# Redesigning a minibinder against a bacterial bleomycin resistance protein

An aspartate sits on one helix of the bleomycin resistance protein, beside a nonpolar patch of isoleucine, alanine and phenylalanine. A 78-residue minibinder is placed against this surface. All structures and binding outcomes here rest on computational predictions, not on measurements.

Target sequence: MSESILSTAIPQLPSGDIRITAAFFADGLGFEIAAVYAEQRFLIVRRGGAEVHFWQTDTAEDARHYGAASSCYIRVRGIDLLHAEFLRRGVQCRQAPLTQPWGMREMQVDDPYGNAIRFGEDPG

Starting binder: MSRIIEIEIDEDDPDGRLHVEIDLDYTEEEAKFAVRFYVREYLKEKDDDEYKNAIINLDFDENEDGGLDVDVTLERIQ

Here is the predicted structure of the unmutated complex.
């Protein structure tokens, strides 16, 4: 290999309790719990090509504070099917799928600590 | 301060009974998510590939020691 090659960037978001975050992503959003590093207070979840990491704050209140300003954007195909799945799992979206003025069809779910988990589908 | 939750996943499996500690200040919803985490770790340890498609339903009862007993049922997502 004669050059550096970057790959997909991975969001790293705050959590007040990685057990709670792991279960929310697994039960609510259909992710797999890929790794739990309890002593390092770190969590990795995956679904398809999407991977999200979480670091645990000292208190749940800190996580909610940081989470209110934190987000990630996950591209998806079949966003309306994904939304229907979230509803069956008992998750309510802050924003149901909506086509934005710039053409992307998007929805948003807030996790337990206020992180904005946004999903977007390219129309074409 | 903490509260003990006794989780009954499978009464016939010694590993299907779990004791977990949570902060006493956790809400019922926070406790439910923490319990679901341990249930999924149990399913993963049993190499049950179907666990990623299951909805975990919980039934909480208060026990004599002031803790919670939780019975688990699994519902398949079609």
């Amino acid at each position: 290999m004669s050059e550096s090659i970057l790959s997909t960037a991975i969001p790293q978001l705050p959590s007040g309790d990685i057990r709670i975050t792991a279960a929310f992503f697994a039960d609510g959003l259909g992710f797999e719990i890929a790794a739990v590093y309890a002593e390092q207070r770190f969590l990795i979840v995956r679904r398809g090509g999407a991977e999200v990491h979480f670091w645990q704050t000292d208190t749940a209140e800190d996580a909610r504070h940081y989470g209110a300003a934190s987000s990630c954007y996950i591209r998806v195909r079949g966003i309306d099917l994904l939304h229907a799945e979230f509803l069956r799992r008992g998750v309510q979206c802050r924003q149901a799928p909506l086509t934005q003025p710039w053409g992307m069809r998007e929805m948003q779910v807030d996790d337990p600590y206020g992180n904005a988990i946004r999903f977007g589908e390219d129309p074409g | 301060m903490s509260r003990i939750i006794e989780i009954e996943i499978d009464e016939d499996d010694p590993d299907g009974r779990l004791h977990v500690e949570i902060d006493l200040d956790y809400t019922e919803e926070e406790a439910k998510f923490a319990v679901r985490f341990y249930v999924r770790e149990y399913l993963k340890e049993k190499d049950d590939d179907e666990y990623k498609n299951a909805i975990i339903n919980l039934d909480f009862d208060e026990n004599e020691d002031g803790g919670l007993d939780v019975d688990v049922t699994l519902e398949r997502i079609q």

At the start, the binder's helix sets Arg36 and Arg40 against that aspartate, target Asp27, and lays Phe33 across target Ile20, Ala23 and Phe24. Each round makes one or two swaps in the incumbent, the best design so far.

## Round 1: position 36

The first swap is histidine in place of Arg36, which forms a salt bridge from the binder helix to target Asp27. When it is introduced, predicted binding improves greatly, and this variant becomes the incumbent.

His36 hydrogen-bonds to Asp27 and rests against it. The pose shifts: binder Glu29 reaches target Pro112 and binder Glu30 reaches target Tyr113, while some contacts with target Asp17, Arg19 and Ile20 lapse. The compact ring may let the helix settle in a way the long arginine does not.

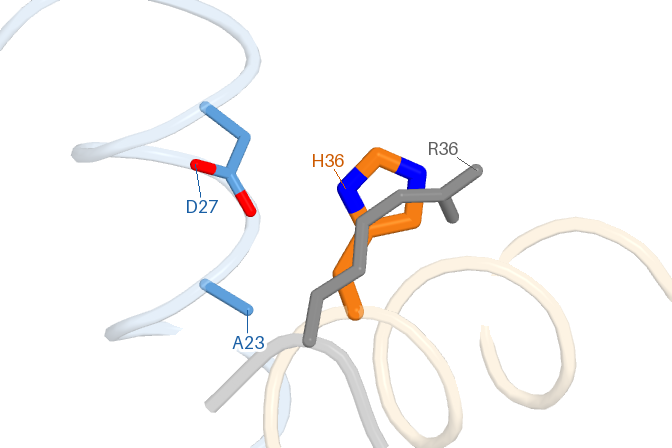
Histidine in place of Arg36 near target Ala23 and Asp27, with the old side chain gray, the new one orange and target residues blue. In every panel, a dashed line is a polar contact in that particular model; a bond that most other predictions lack is treated as absent in the text.

## Round 2: position 26

Histidine goes in place of Tyr26, a binder loop residue that hydrogen-bonds to target Asp17 and leans on target Ile20. The variant is predicted to bind much worse and is dropped.

His26 only grazes target Ile20 and Arg64, and binder Glu30 loses its hydrogen bond to target Tyr113. A smaller, more polar ring probably covers the isoleucine poorly.

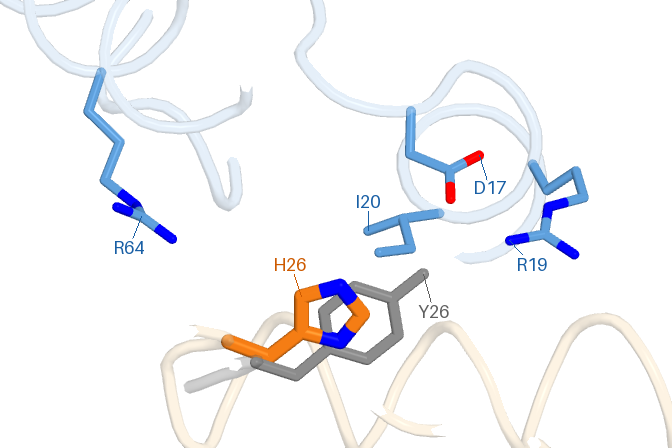
Histidine in place of Tyr26, with target Asp17, Arg19, Ile20 and Arg64.

## Round 3: position 37

Next is tyrosine in place of Phe37, a binder helix residue lying against target Arg19. The swap has essentially no effect on computed binding, so Phe37 stays.

Tyr37 lies against the same arginine. The ring seems to supply the contact, and the hydroxyl finds no new partner.

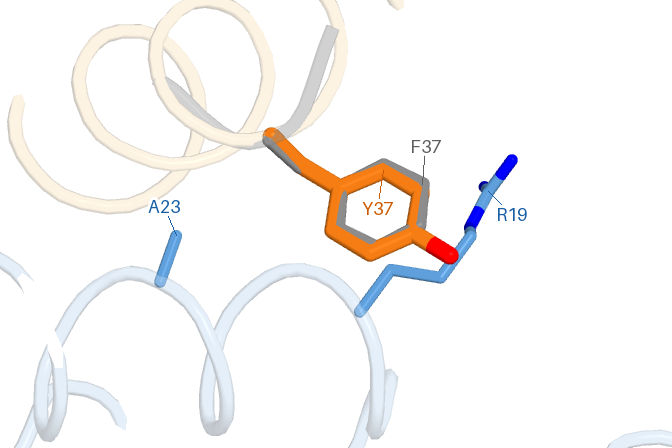
Tyrosine in place of Phe37, beside target Arg19 and Ala23.

## Round 4: position 33

Leucine goes in place of Phe33, which now covers target Ala23 and Phe24 from the binder helix. According to the structural model, this sharply decreases binding, and the incumbent stands.

Leu33 touches both residues and target Ile20 too, but binder Glu29 and Glu30 lose hold of target Pro112 and Tyr113. A flat aromatic ring may seat the helix in a way a branched aliphatic group cannot.

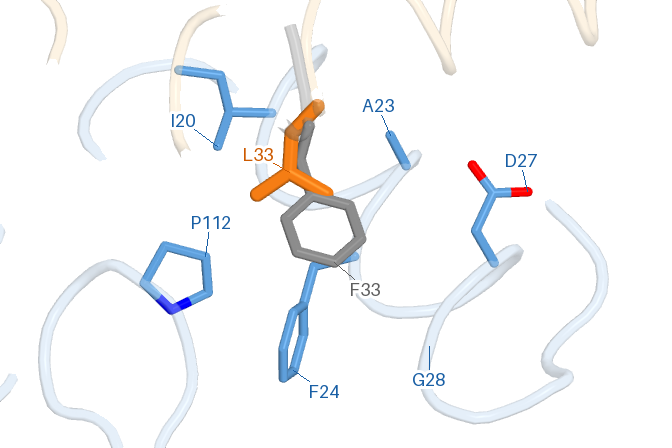
Leucine in place of Phe33, with target Ile20, Ala23, Phe24 and Pro112 among the residues drawn.

## Round 5: position 30

The swap is alanine in place of Glu30. This binder helix residue forms a salt bridge with target Arg64, hydrogen-bonds to target Tyr113, and lies against both Tyr113 and Ile20. The binder with Ala30 should bind far less avidly than the incumbent, and it is set aside.

The model finds no reliable placement for it. A methyl group offers neither the charge nor the reach of glutamate, which plausibly removes an anchor.

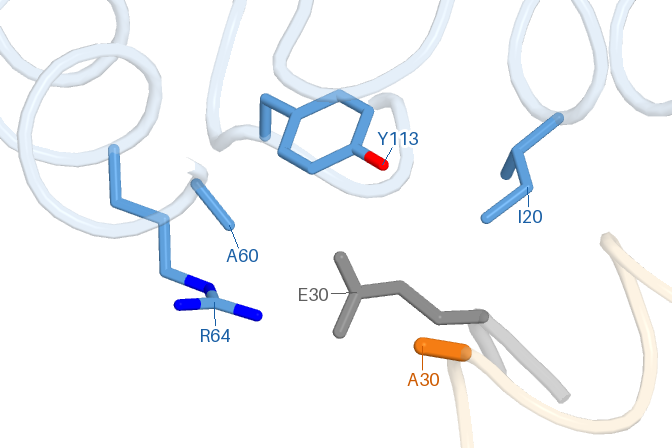
Alanine in place of Glu30, overlaid on the incumbent's pose, with target Ile20, Ala60, Arg64 and Tyr113.

## Round 6: positions 37 and 55

Arginine goes in place of Phe37, the binder's contact with target Arg19, and phenylalanine in place of Ile55, a strand residue touching target Arg88 and Arg89. When both are introduced, predicted binding is greatly weakened, and neither is kept.

No dependable pose emerges. Arg37 could repel Arg19, or Phe55 could crowd its two neighboring arginines, but the effects cannot be separated.

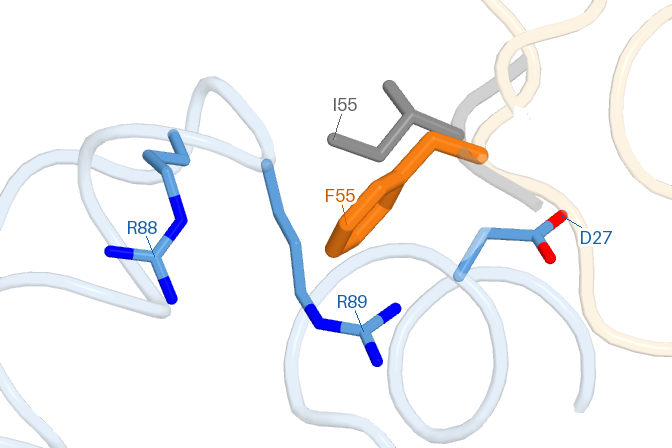
Phenylalanine in place of Ile55, overlaid on the incumbent's pose, with target Asp27, Arg88 and Arg89.

## Round 7: positions 33 and 77

Tyrosine goes in place of Phe33, over target Ala23 and Phe24, and tryptophan in place of Ile77, which just brushes target Arg89 from the binder's tail. The variant is predicted to bind better and becomes the incumbent, carrying both swaps with His36.

Tyr33 keeps the same partners, while Trp77 spreads across target Glu85, Arg88 and Arg89. Binder Thr27 meets target Arg64 and binder Lys32 hydrogen-bonds to the backbone of target Gly90, although the hydrogen bond from binder Glu30 to target Tyr113 lapses. A broad indole suits long charged side chains, but neither swap can be credited alone.

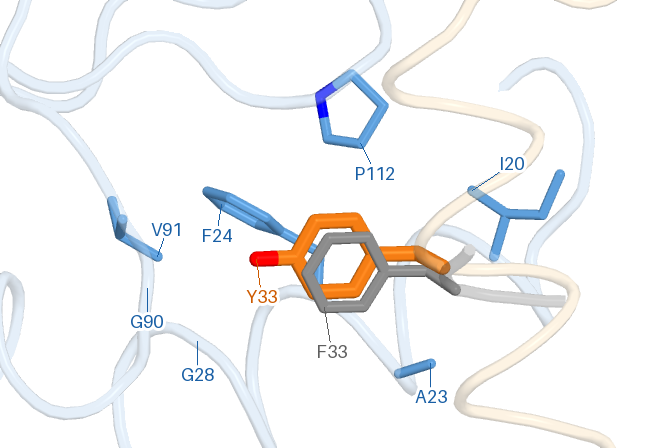
Tyrosine in place of Phe33, with target Ala23, Phe24, Gly90 and Pro112 among the surrounding residues.

## Round 8: position 33

Lysine goes in place of Tyr33, the binder's ring over target Ala23 and Phe24. The swap severely weakens modelled binding, so Tyr33 stays.

The variant cannot be placed with confidence. Burying a charge on this nonpolar patch is probably costly, and lysine, like leucine, lacks the ring.

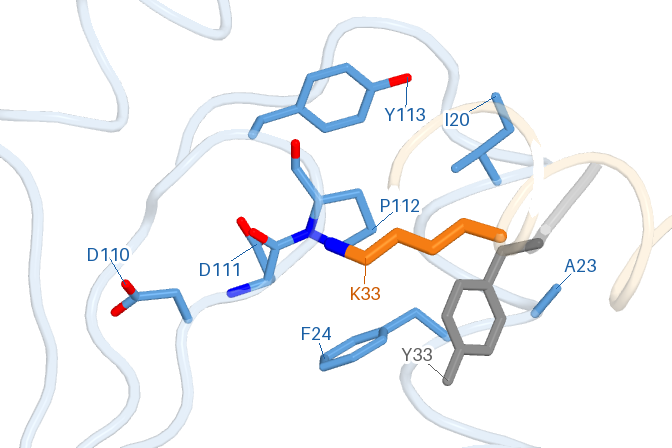
Lysine in place of Tyr33, overlaid on the incumbent's pose, with target residues including Ile20, Ala23, Phe24 and Pro112.

## Round 9: position 20

The swap is phenylalanine in place of Val20, a binder strand residue with no consistent target contact. According to the structural model, binding is about unaffected, and Val20 is retained.

Phe20 also stays clear of the target, which likely explains the result. Elsewhere, binder Tyr33 reaches target Ile20 and binder Tyr38 hydrogen-bonds to target Arg19, without evident benefit.

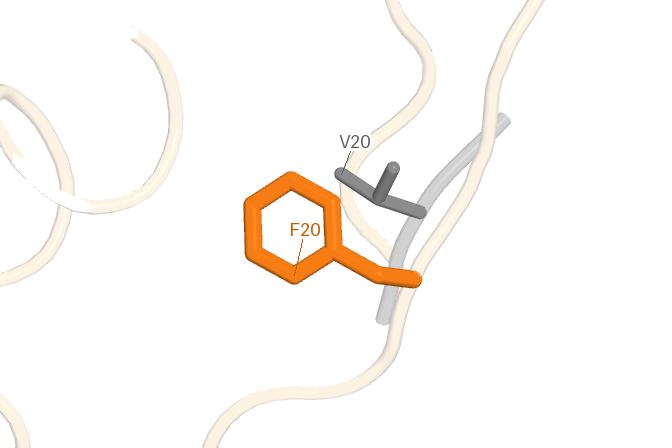
Phenylalanine in place of Val20, with no target residue near enough to draw.

## Round 10: position 37

Tyrosine in place of Phe37, still lying on target Arg19, is now tried alongside Tyr33 and Trp77. This binder should bind about as avidly as the incumbent, which stays.

Tyr37 again rests on Arg19. Either ring seems to offer the arginine a suitable flat surface.

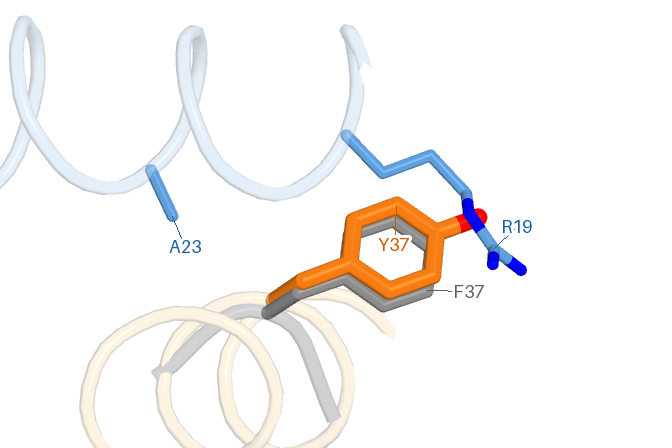
Tyrosine in place of Phe37, next to target Arg19 and Ala23.

## Round 11: positions 2 and 26

Aspartate goes in place of Ser2, a binder strand residue with no lasting target contact, and phenylalanine in place of Tyr26, which engages target Asp17 and Ile20. With both introduced, predicted binding is essentially unchanged, and neither is adopted.

Asp2 finds no steady partner. Phe26 gives up the hydrogen bond to Asp17 but still covers Ile20. Set beside the histidine result, this suggests that nonpolar packing matters more here than the hydroxyl.

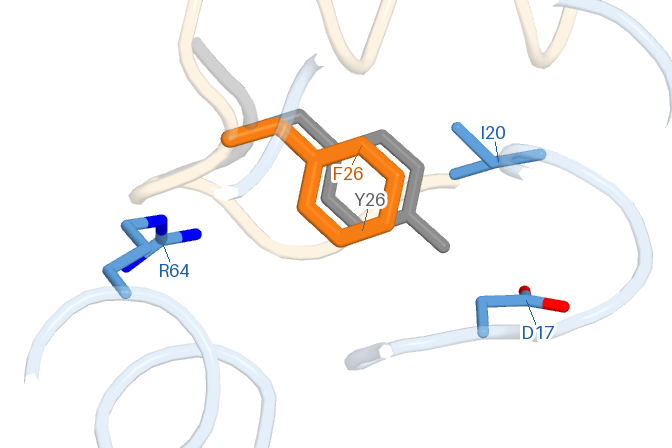
Phenylalanine in place of Tyr26, with target Asp17, Ile20 and Arg64.

## Round 12: position 40

Glutamine goes in place of Arg40, a binder helix residue that lies against target Asp27 and forms a salt bridge with it. The variant is computed to bind much worse, so Arg40 stays.

Gln40 still hydrogen-bonds to Asp27, but the charge pairing is gone, as is the bond from binder Lys32 to target Gly90. A neutral amide is apparently a poor substitute for the cation.

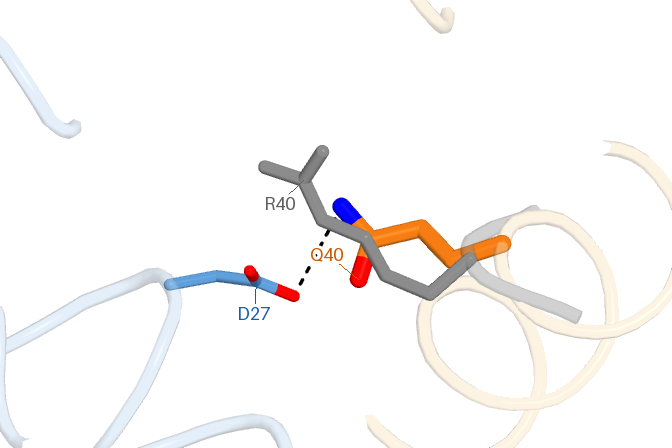
Glutamine in place of Arg40, facing target Asp27.

## Round 13: position 36

The swap is lysine in place of His36, the binder residue that hydrogen-bonds to target Asp27 and rests against it. It greatly weakens predicted binding and is discarded.

Lys36 touches Asp27 with no hydrogen bond or salt bridge, and the binder's Thr27 and Lys32 lose their contacts with target Arg64 and Gly90. With arginine also trailing histidine, the position seems to favor a compact polar ring over a long cation.

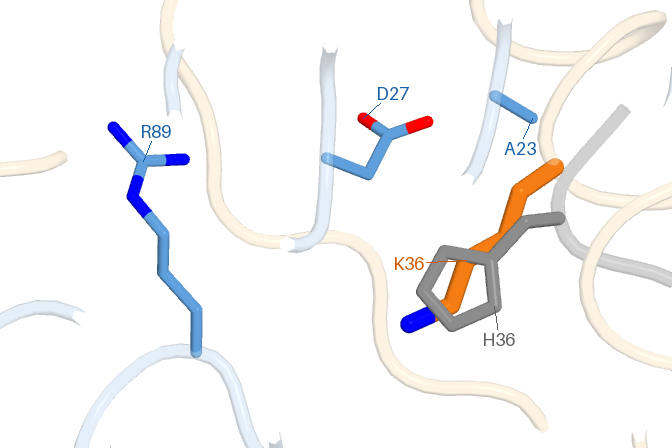
Lysine in place of His36, with target Ala23, Asp27 and Arg89.

## Round 14: position 25

Asparagine goes in place of Asp25, a binder loop residue that only skims target Arg64. According to the structural model, binding stays about the same, and Asp25 is kept.

Asn25 skims Arg64 just as lightly, so the charge at this fringe position probably contributes little.

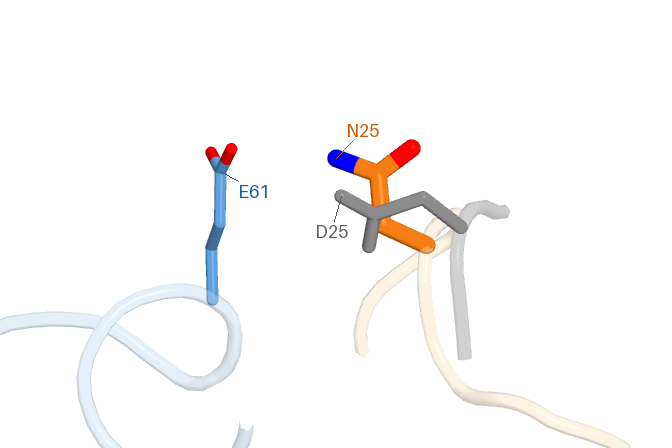
Asparagine in place of Asp25, near target Glu61.

## Round 15: positions 37 and 77

Glutamate goes in place of Phe37, against target Arg19, and aspartate in place of Trp77, which spans target Glu85, Arg88 and Arg89. This binder should bind far less avidly than the incumbent, and both swaps are dropped.

Glu37 touches Arg19 without forming a salt bridge, and Asp77 holds no steady contact. Short acids seem not to replace rings on these arginines, though each swap's share is unknown.

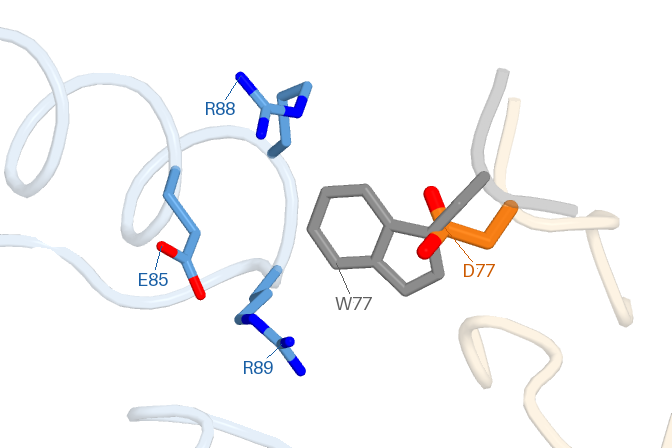
Aspartate in place of Trp77, with target Glu85, Arg88 and Arg89.

## Round 16: positions 56 and 77

Histidine goes in place of Ile56, a binder strand residue that grazes target Asp27, and aspartate again in place of Trp77, over target Glu85, Arg88 and Arg89. When both are introduced, predicted binding falls steeply, and the incumbent stands.

Neither new residue keeps a steady contact, and binder Ile55 slips off target Arg88. Losing the indole is the likely common cause in this round and the previous one, although that swap is never tested alone.

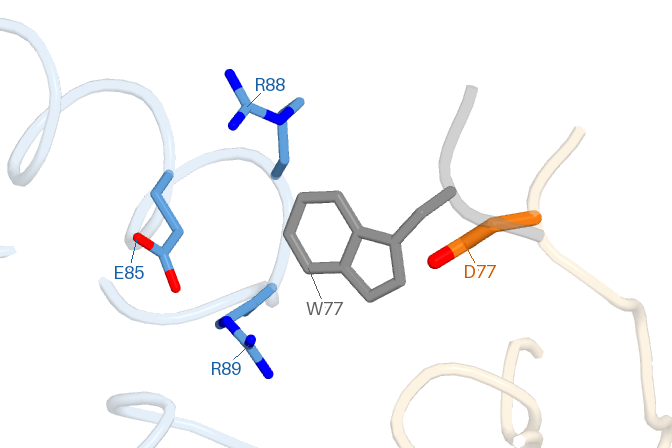
Aspartate in place of Trp77, beside target Glu85, Arg88 and Arg89.

## What this target wants

The best design is the round 7 variant, with Tyr33, His36 and Trp77. Its interface is modelled with confidence, and it is predicted to bind far better than the start.

Final binder: MSRIIEIEIDEDDPDGRLHVEIDLDYTEEEAKYAVHFYVREYLKEKDDDEYKNAIINLDFDENEDGGLDVDVTLERWQ

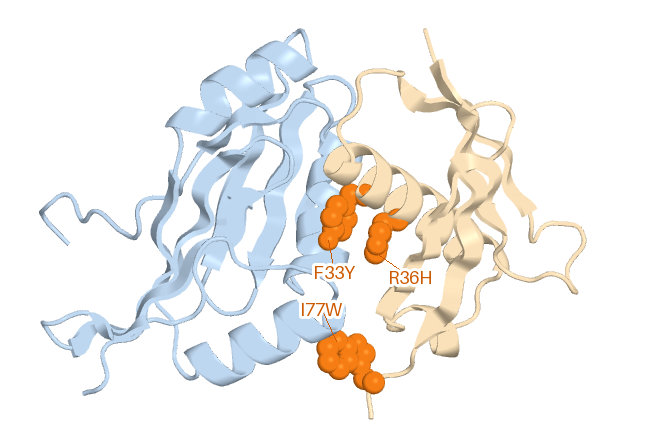
The final complex, with the target pale blue, the binder pale orange and the side chains that differ from the start as orange spheres.

The predictions favor a binder helix that meets target Asp27 with two different partners: a compact, hydrogen-bonding histidine at 36 and a positively charged arginine at 40. They also favor an aromatic ring at binder position 33 over target Ala23 and Phe24, and a glutamate at 30 reaching target Arg64 and Tyr113.

Around this core, phenylalanine or tyrosine suits binder position 26, against target Ile20, and position 37, against target Arg19. Tryptophan at 77 appears to suit target Glu85, Arg88 and Arg89, though the evidence comes only from paired swaps. Binder positions 2, 20 and 25 tolerate the swaps tried.

The predictions argue against long cations at 36, leucine or lysine at 33, histidine at 26, and giving up the charged side chains at 30 or 40. Less certainly, they also disfavor charged residues in place of the rings at 37 and 77, even where a nearby target arginine seems to invite an acid.